Nanobody edits at the surface of a BrnT toxin

The target was a bacterial toxin of the BrnT family. Its site combined a helical face, strand residues and neighbouring loops that carry acidic side chains.

Target sequence: MAGELDWEAALVWVDDRFEYNETRMIALAPKTEILYYVAFVDRGDVRRIISLRRANRREVKHYVENL

Starting nanobody: QVQLQESGGGLVQAGGSLRLSCAASGGSSSPFYMAWFRQAPGKAREFAAGITWDDGGGDYEDSVKGRFTISRDNAKNTMYLQMNSLKPEDTAVYYCAAFYLRYDASTGRIRPEAYWGKGTQVTVSS

In silico complex, binder last:
């Protein structure tokens, strides 16, 4: 699922809501014609997906505001 | 190729109502989001209301919440804005915007695309 996301079209930022042991990232990234919310951590050259779901309305709006 | 046609604007007295329509044509797929933006004289264009196409859920700026209702008709690829209890400060050109996630066969990537209408004037007199 996450390997089919279009990261080049993604809106990405650092998740600073909490103190994490690692830098946690959030992305709004399309797959096919659907926008997804992704929380992830990069460890070296490996990306670990923490959570993946369809973007909600506020997140879709946020994505379109940044086009 | 996507074209947006707004209609329903006009002159109305304060407290009145108008219903705007925006029909999308020329696309091979549906948008994932459509929205109304408005631009008052001497001001920047700003978001007024938006709709997530798959579930019909609406988003509203605080100044219009409770007075404006956004909706859509999937069969007609048409978005509507019901504007009630209109105030002089609602006077603006209202622009329809439609947002697509398009597969680009030449690159193999998803390309987000935005299309805009020409706008429709809404004038609210006291």
């Amino acid at each position: 699922m996450a390997g089919e996301l279009d990261w080049e079209a993604a809106l990405v930022w650092v998740d600073d809501r909490f103190e994490y042991n690692e830098t946690r990232m959030i992305a709004l990234a399309p797959k096919t014609e659907i926008l997804y919310y992704v929380a992830f951590v990069d460890r070296g050259d490996v990306r670990r997906i923490i959570s993946l779901r369809r973007a909600n309305r506020r997140e879709v709006k946020h994505y379109v505001e940044n086009l | 190729q996507v074209q947006l046609q707004e209609s329903g604007g006009g002159l109305v007295q304060a407290g009145g109502s108008l219903r705007l329509s925006c029909a999308a044509s020329g696309g091979s797929s549906s948008p994932f989001y459509m929205a109304w933006f408005r631009q008052a004289p001497g001001k920047a264009r700003e978001f007024a209301a938006g709709i997530t196409w798959d579930d019909g859920g609406g988003d509203y700026e605080d100044s219009v919440k409770g007075r404006f209702t956004i909706s859509r008709d999937n069969a007609k690829n048409t978005m509507y804005l019901q504007m009630n209890s209109l105030k002089p400060e609602d006077t603006a050109v209202y622009y329809c915007a439609a947002f697509y996630l398009r597969y680009d066969a030449s690159t193999g990537r998803i390309r987000p695309e935005a299309y805009w209408g020409k706008g429709t004037q809404v004038t609210v007199s006291s």

Every structure and binding outcome described here was computed, not measured. Residues are numbered sequentially along each chain, without an antibody numbering scheme.

At the start, the nanobody's CDR1 lay against the target's helical Val60, Tyr63 and Val64. CDR2 formed salt bridges with target Arg54 and Arg57, while CDR3 reached from target Leu67 across Pro30 to Asp6. Each step was compared with the parent sequence, the best design up to that point, and edits were kept only where stated.

Step 1. L101F changed a CDR3 leucine that packed against the target's Pro30, Glu33 and Ile34. The ranking was essentially unchanged. Phenylalanine kept Pro30 and Glu33 but traded Ile34 for Leu35 and Tyr63, so the larger ring seemed to redistribute the packing without improving it.

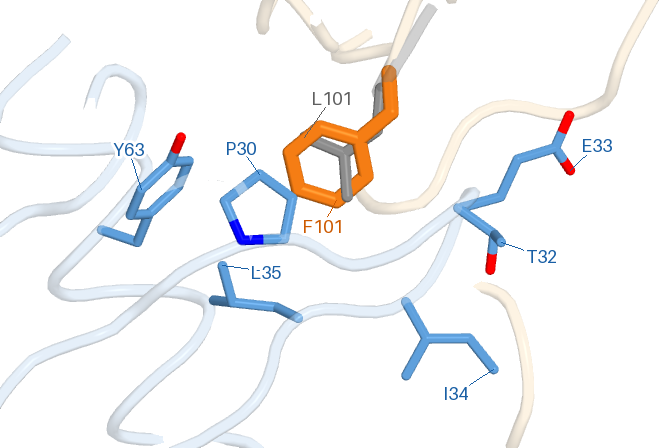
L101F near target Pro30, Glu33, Leu35 and Tyr63, with the old side chain in gray, the new one in orange and target residues in blue. In every panel, a dashed line is a polar contact in that particular model; only those that persist from model to model count as bonds in the text.

Step 2. I110N replaced a CDR3 isoleucine that touched target Asp6, Pro30 and Thr32 and hydrogen-bonded to Asp6 through its backbone. Predicted affinity increased, and this became the parent sequence. Asparagine kept that bond and added others to Asp6 and the backbone of target Glu33, while binder Tyr103 engaged Thr32 and Glu33. A polar side chain probably suited these hydrogen-bonding partners better than a hydrocarbon did.

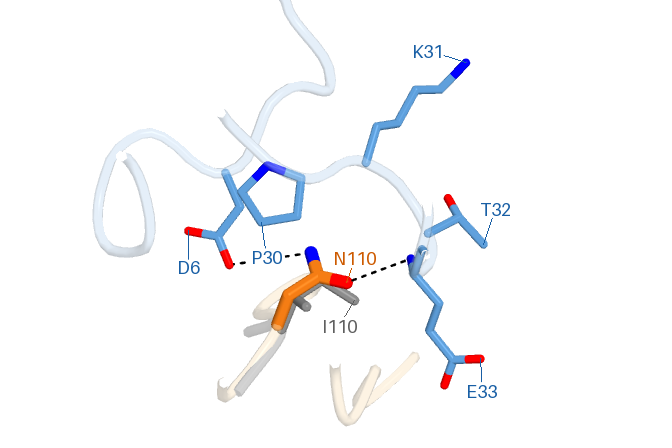
I110N beside target Asp6, Pro30, Thr32 and Glu33.

Step 3. L101F was tried on the new parent, where the leucine contacted target Pro30, Glu33 and Tyr63. This time the design ranked worse. The ring added Leu35, but binder Tyr103 lost its hold on target Thr32 and Glu33. The extra bulk may have disturbed a loop arrangement that had been absent in step 1.

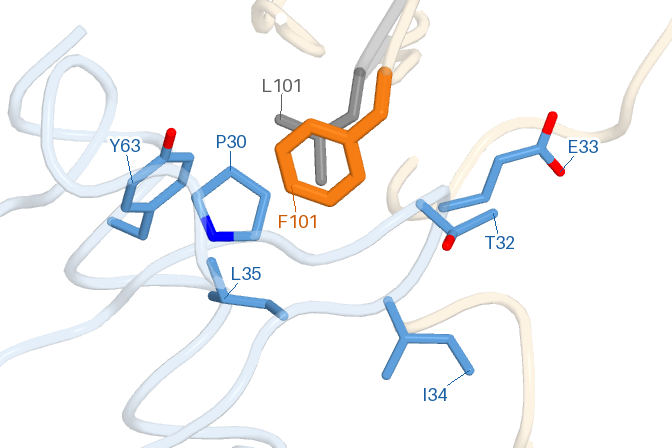
L101F among target Pro30, Glu33, Leu35 and Tyr63.

Step 4. Y103V removed a CDR3 tyrosine that rested on target Thr32 and Glu33, with its backbone hydrogen-bonded to Glu33. Predicted binding was weaker. Valine kept only the packing on Glu33, and binder Asn110 lost a hydrogen bond to target Asp6. The tyrosine apparently helped position its neighbours as well as covering the target loop.

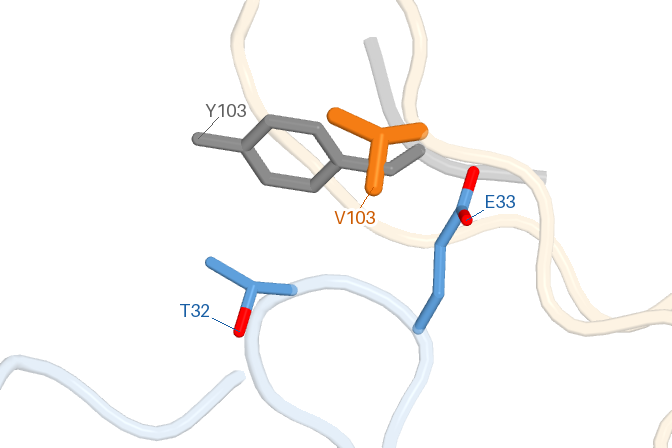
Y103V next to target Thr32 and Glu33.

Step 5. L101P/N110G altered both the leucine on target Pro30, Glu33 and Tyr63 and the asparagine bonded to Asp6 and Glu33. The pair came out far behind in the prediction, with no reliable placement on the target. Proline restricts the backbone and glycine loosens it, so either could have reshaped CDR3.

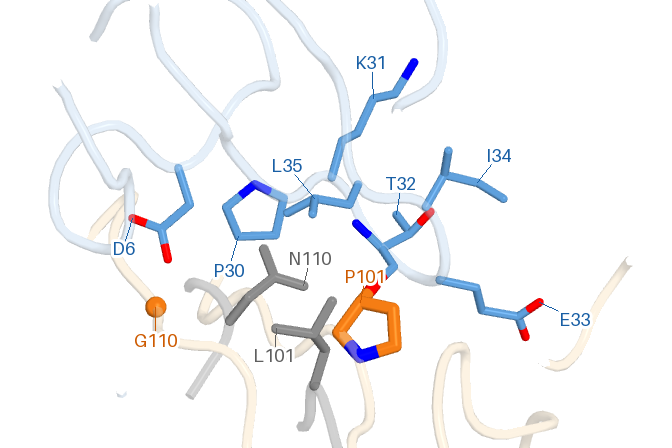
L101P/N110G with target Asp6, Pro30, Thr32 and Glu33.

Step 6. L101I swapped the same leucine, still against target Pro30, Glu33 and Tyr63, for its isomer. The modelled interaction got weaker. Isoleucine retained Pro30 and Glu33 but missed Tyr63. Branching closer to the backbone probably fitted this space less well, despite the similar hydrophobicity.

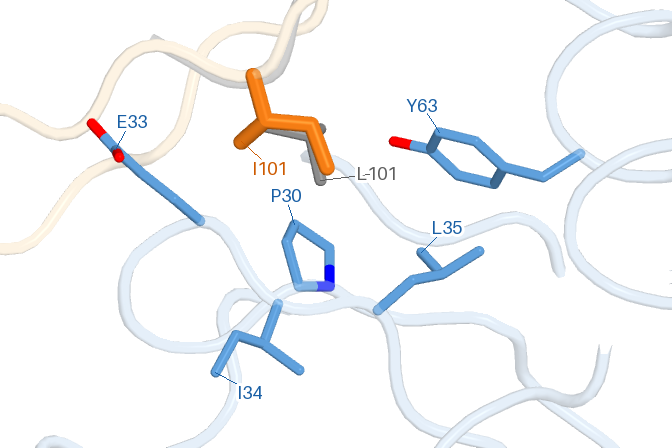
L101I near target Pro30, Glu33 and Tyr63.

Step 7. P112V replaced the CDR3 proline that sat against target Leu67. Predicted affinity decreased sharply, and the binding geometry became uncertain. Valine is also small and nonpolar, which suggested that proline's constraint on the loop mattered beyond its packing.

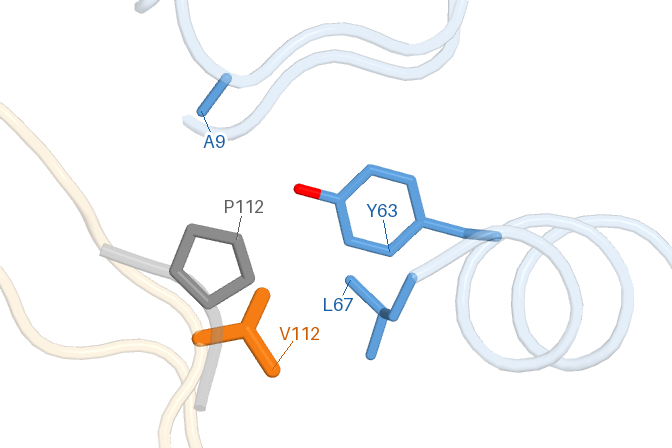
P112V beside target Ala9, Tyr63 and Leu67.

Step 8. F99S/N110I removed a CDR3 phenylalanine lying on target Val64 and exchanged the asparagine bonded to Asp6 and Glu33 for the original isoleucine. The design ranked far worse and yielded no dependable complex. The starting nanobody had docked with Ile110 and differed from this variant only at position 99, which implicated the missing ring, although giving up asparagine probably added to the cost.

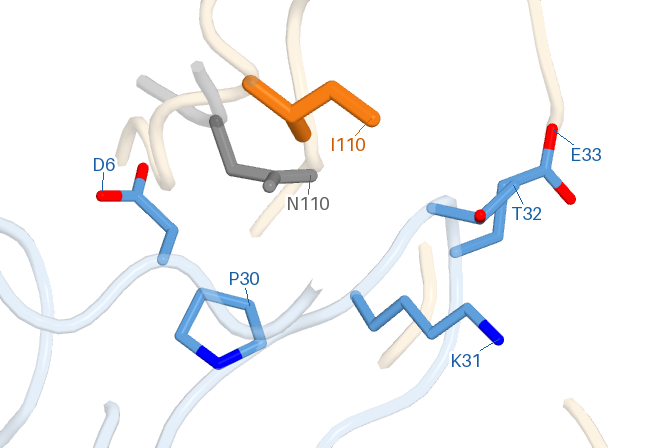
N110I with target Asp6, Pro30, Thr32 and Glu33.

Step 9. P112W put tryptophan in place of the proline contacting target Leu67. Predicted binding was much weaker, and the nanobody could not be placed with confidence. Crowding was possible, but the similar result with valine pointed to the loss of proline itself.

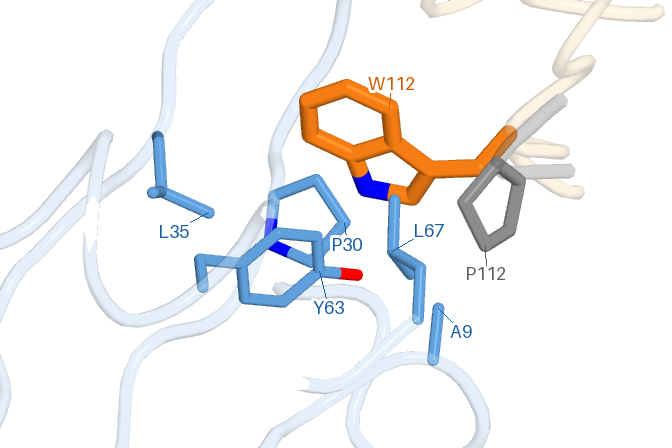
P112W among target Ala9, Pro30, Leu35, Tyr63 and Leu67.

Step 10. Y103D introduced an acid where tyrosine had covered target Thr32 and Glu33. It came out behind in the prediction. Aspartate only grazed Glu33, and binder Asn110 loosened its contact with target Asp6. Repulsion from Glu33 may have contributed, but neutral valine had also ranked worse, making the lost ring the likelier shared cause.

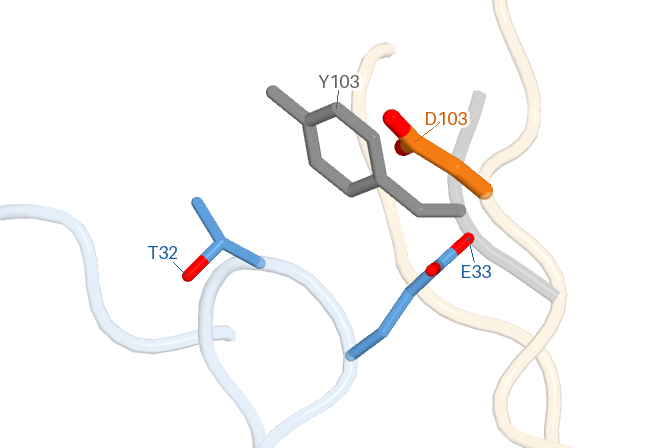
Y103D next to target Thr32 and Glu33.

Step 11. F32H changed the CDR1 phenylalanine set against target Val60, Tyr63 and Val64. The modelled interaction got much weaker, leaving no trustworthy pose. Histidine is aromatic too, but its smaller, more polar ring was probably a poor match for this hydrophobic helical face.

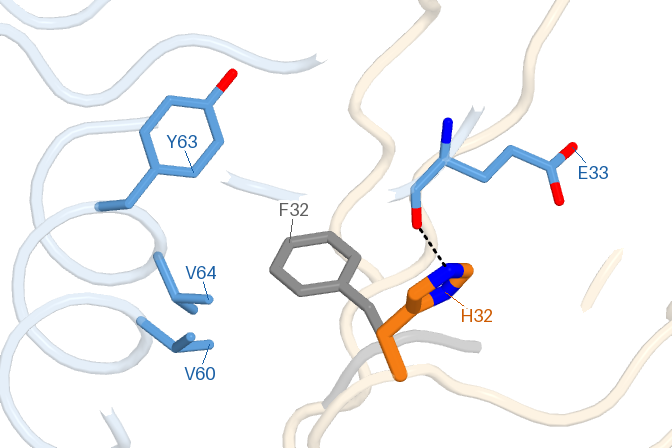
F32H facing target Val60, Tyr63 and Val64.

Step 12. F32L/N110L placed leucines at both the phenylalanine on target Val60, Tyr63 and Val64 and the asparagine bonded to Asp6 and Glu33. Predicted affinity decreased steeply, and the docking was unresolved. The variant lacked both a flat ring and a hydrogen-bonding side chain, and their costs could not be separated.

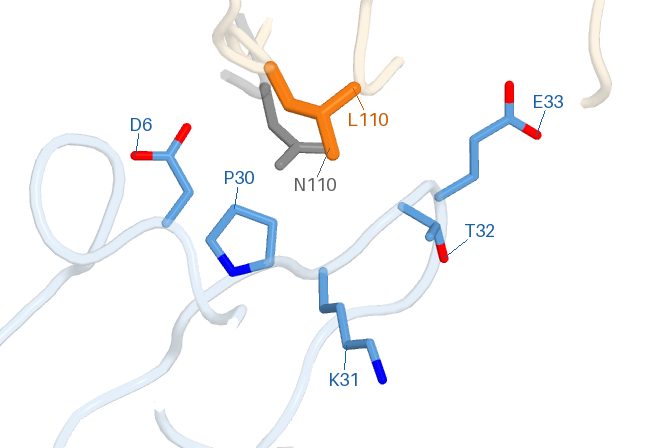
N110L near target Asp6, Pro30, Thr32 and Glu33.

Step 13. G57A/R109F edited a CDR2 glycine that brushed target Arg57 and a CDR3 arginine that in this parent only skimmed target Asp6. The design ranked worse, with an uncertain pose. Such light contacts did not explain the result, though lost backbone freedom or lost positive charge near an acidic loop might have.

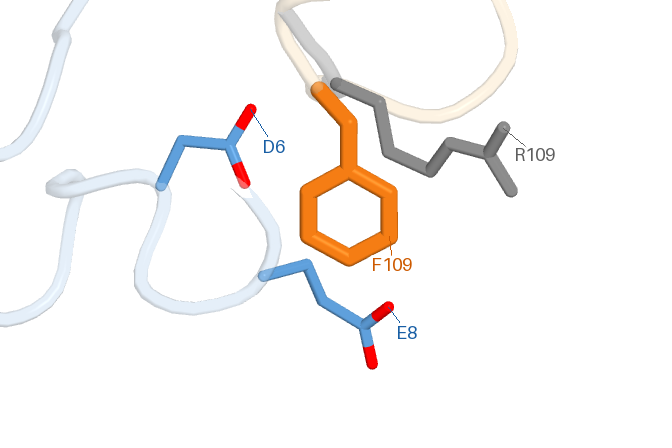
R109F beside target Asp6 and Glu8.

Step 14. Y103L/N110R replaced the tyrosine on target Thr32 and Glu33 together with the asparagine bonded to Asp6 and Glu33. Predicted binding was far weaker, and no convincing complex emerged. Arginine might have been too long despite the nearby acids, but other replacements of the tyrosine had already proved costly alone.

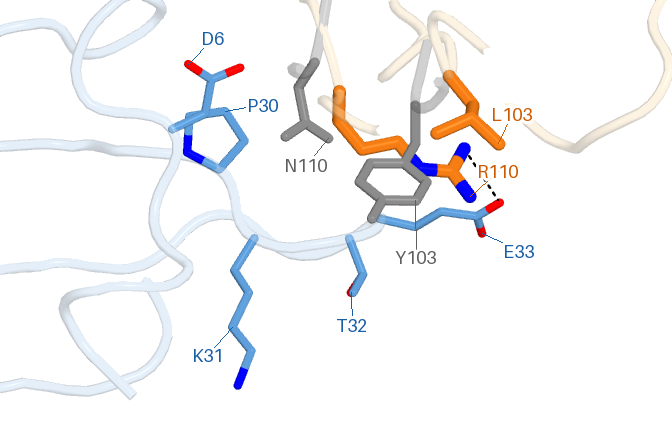
Y103L/N110R with target Asp6, Pro30, Thr32 and Glu33.

Step 15. N110T exchanged that asparagine, which touched target Pro30 and bonded to Asp6 and Glu33, for threonine. The edit came out ahead in the prediction and entered the parent sequence. Threonine kept the Pro30 contact and the backbone bond to Asp6, and hydrogen-bonded to the backbone of target Thr32. Binder Arg109 formed a salt bridge with Asp6, and Pro112 took over from Leu101 against target Tyr63. The compact polar side chain may have let the loop settle more favorably.

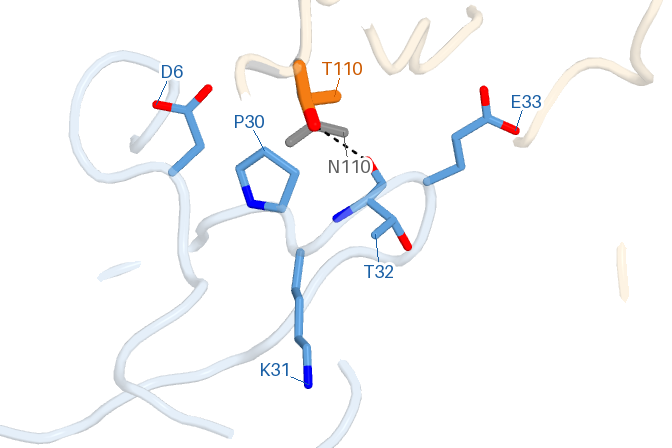
N110T among target Asp6, Pro30, Thr32 and Glu33.

Step 16. Y33K/F99T changed a CDR1 tyrosine on target Val60, Lys61 and Val64 and the phenylalanine on target Val64 and Leu67. The result ranked far worse, without a reliable binding mode. Both rings covering Val64 were gone, and the new lysine risked repulsion from target Lys61. Either edit could have been responsible.

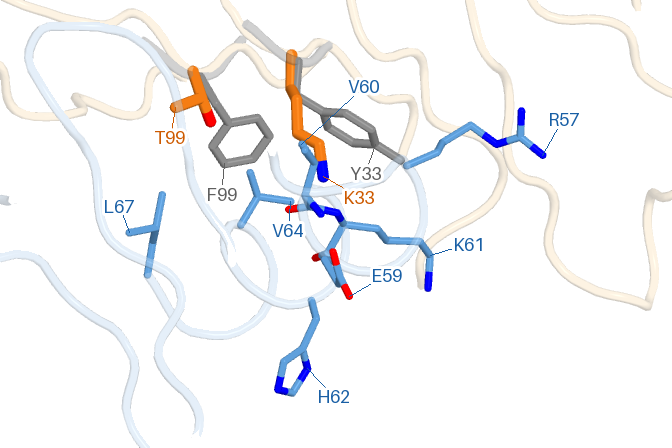
Y33K/F99T laid onto the parent's pose, near target Val60, Lys61, Val64 and Leu67.

Step 17. T52V/D59N altered two CDR2 residues: a threonine in faint contact with target Arg57, and an aspartate that formed a salt bridge with Arg57 and touched Lys61. The modelled interaction got stronger, and both edits were carried forward. Valine packed against target Arg57 and Val60, while asparagine stayed against Arg57 and Lys61 without the salt bridge. Added nonpolar packing may have outweighed the lost charge pair, but neither edit was tested alone.

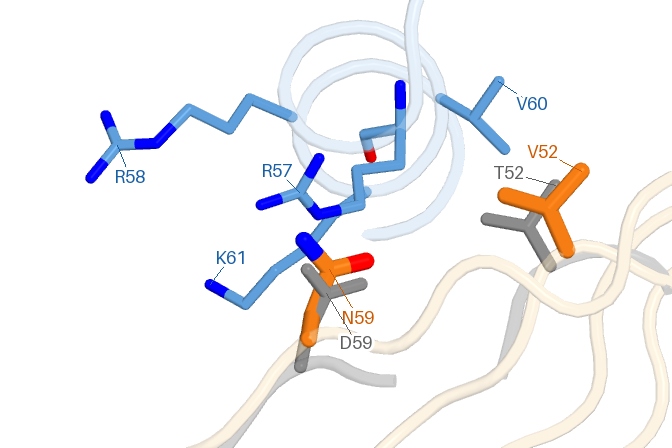
T52V/D59N beside target Arg57, Val60 and Lys61.

Step 18. F99S, now by itself, removed the phenylalanine contacting target Val64 and Leu67. Predicted affinity decreased. Serine reached only Val64, binder Phe32 shifted from target Tyr63 to Leu35, and binder Leu101 lost target Ile34. The ring probably supported the surrounding packing. Unlike in step 8, a pose survived, perhaps because the edits kept since the start steadied the interface.

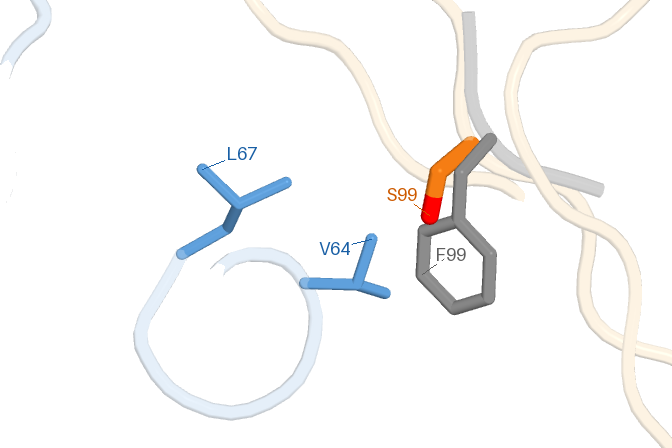
F99S near target Val64 and Leu67.

The best design was the one from step 17, carrying T52V/D59N/N110T relative to the step 2 design, or T52V/D59N/I110T relative to the start. It ranked far better than the starting nanobody, and its interface was predicted with confidence.

Final nanobody: QVQLQESGGGLVQAGGSLRLSCAASGGSSSPFYMAWFRQAPGKAREFAAGIVWDDGGGNYEDSVKGRFTISRDNAKNTMYLQMNSLKPEDTAVYYCAAFYLRYDASTGRTRPEAYWGKGTQVTVSS

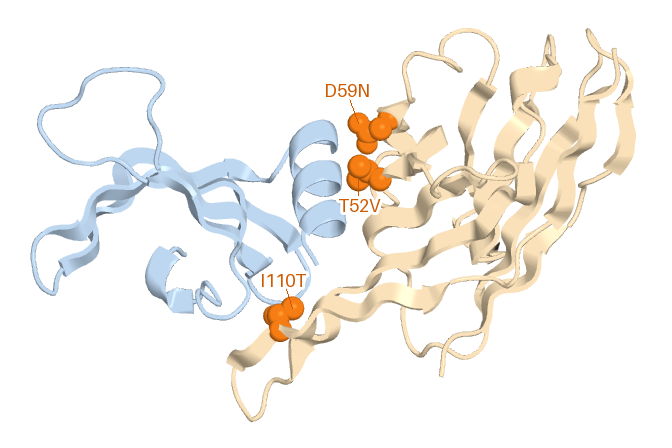
The whole final complex, with the target in pale blue, the binder in pale orange and side chains that differ from the start as orange spheres.

Against the target's hydrophobic Val60, Tyr63, Val64 and Leu67, the predictions favored aromatic binder residues, Phe32 and Phe99, along with Pro112. Tyr33 also covered this face but was never edited alone. Around the target loop containing Thr32 and Glu33, they favored leucine at binder position 101, tyrosine at 103 and a small polar residue at 110, with threonine ranking best. Binder Val52 and Asn59 were favored as a pair beside target Arg57. Salt bridges from binder Asp54 to target Arg54 and from binder Arg109 to target Asp6 completed the interface, though their individual value remained untested.

The predictions argued against replacing Pro112, putting smaller, polar side chains at 32 or 99, removing the ring at 103, or adding bulk or early branching at 101. Overall, they favored hydrophobic cover on the helical face and compact hydrogen-bonding groups at the acidic loops.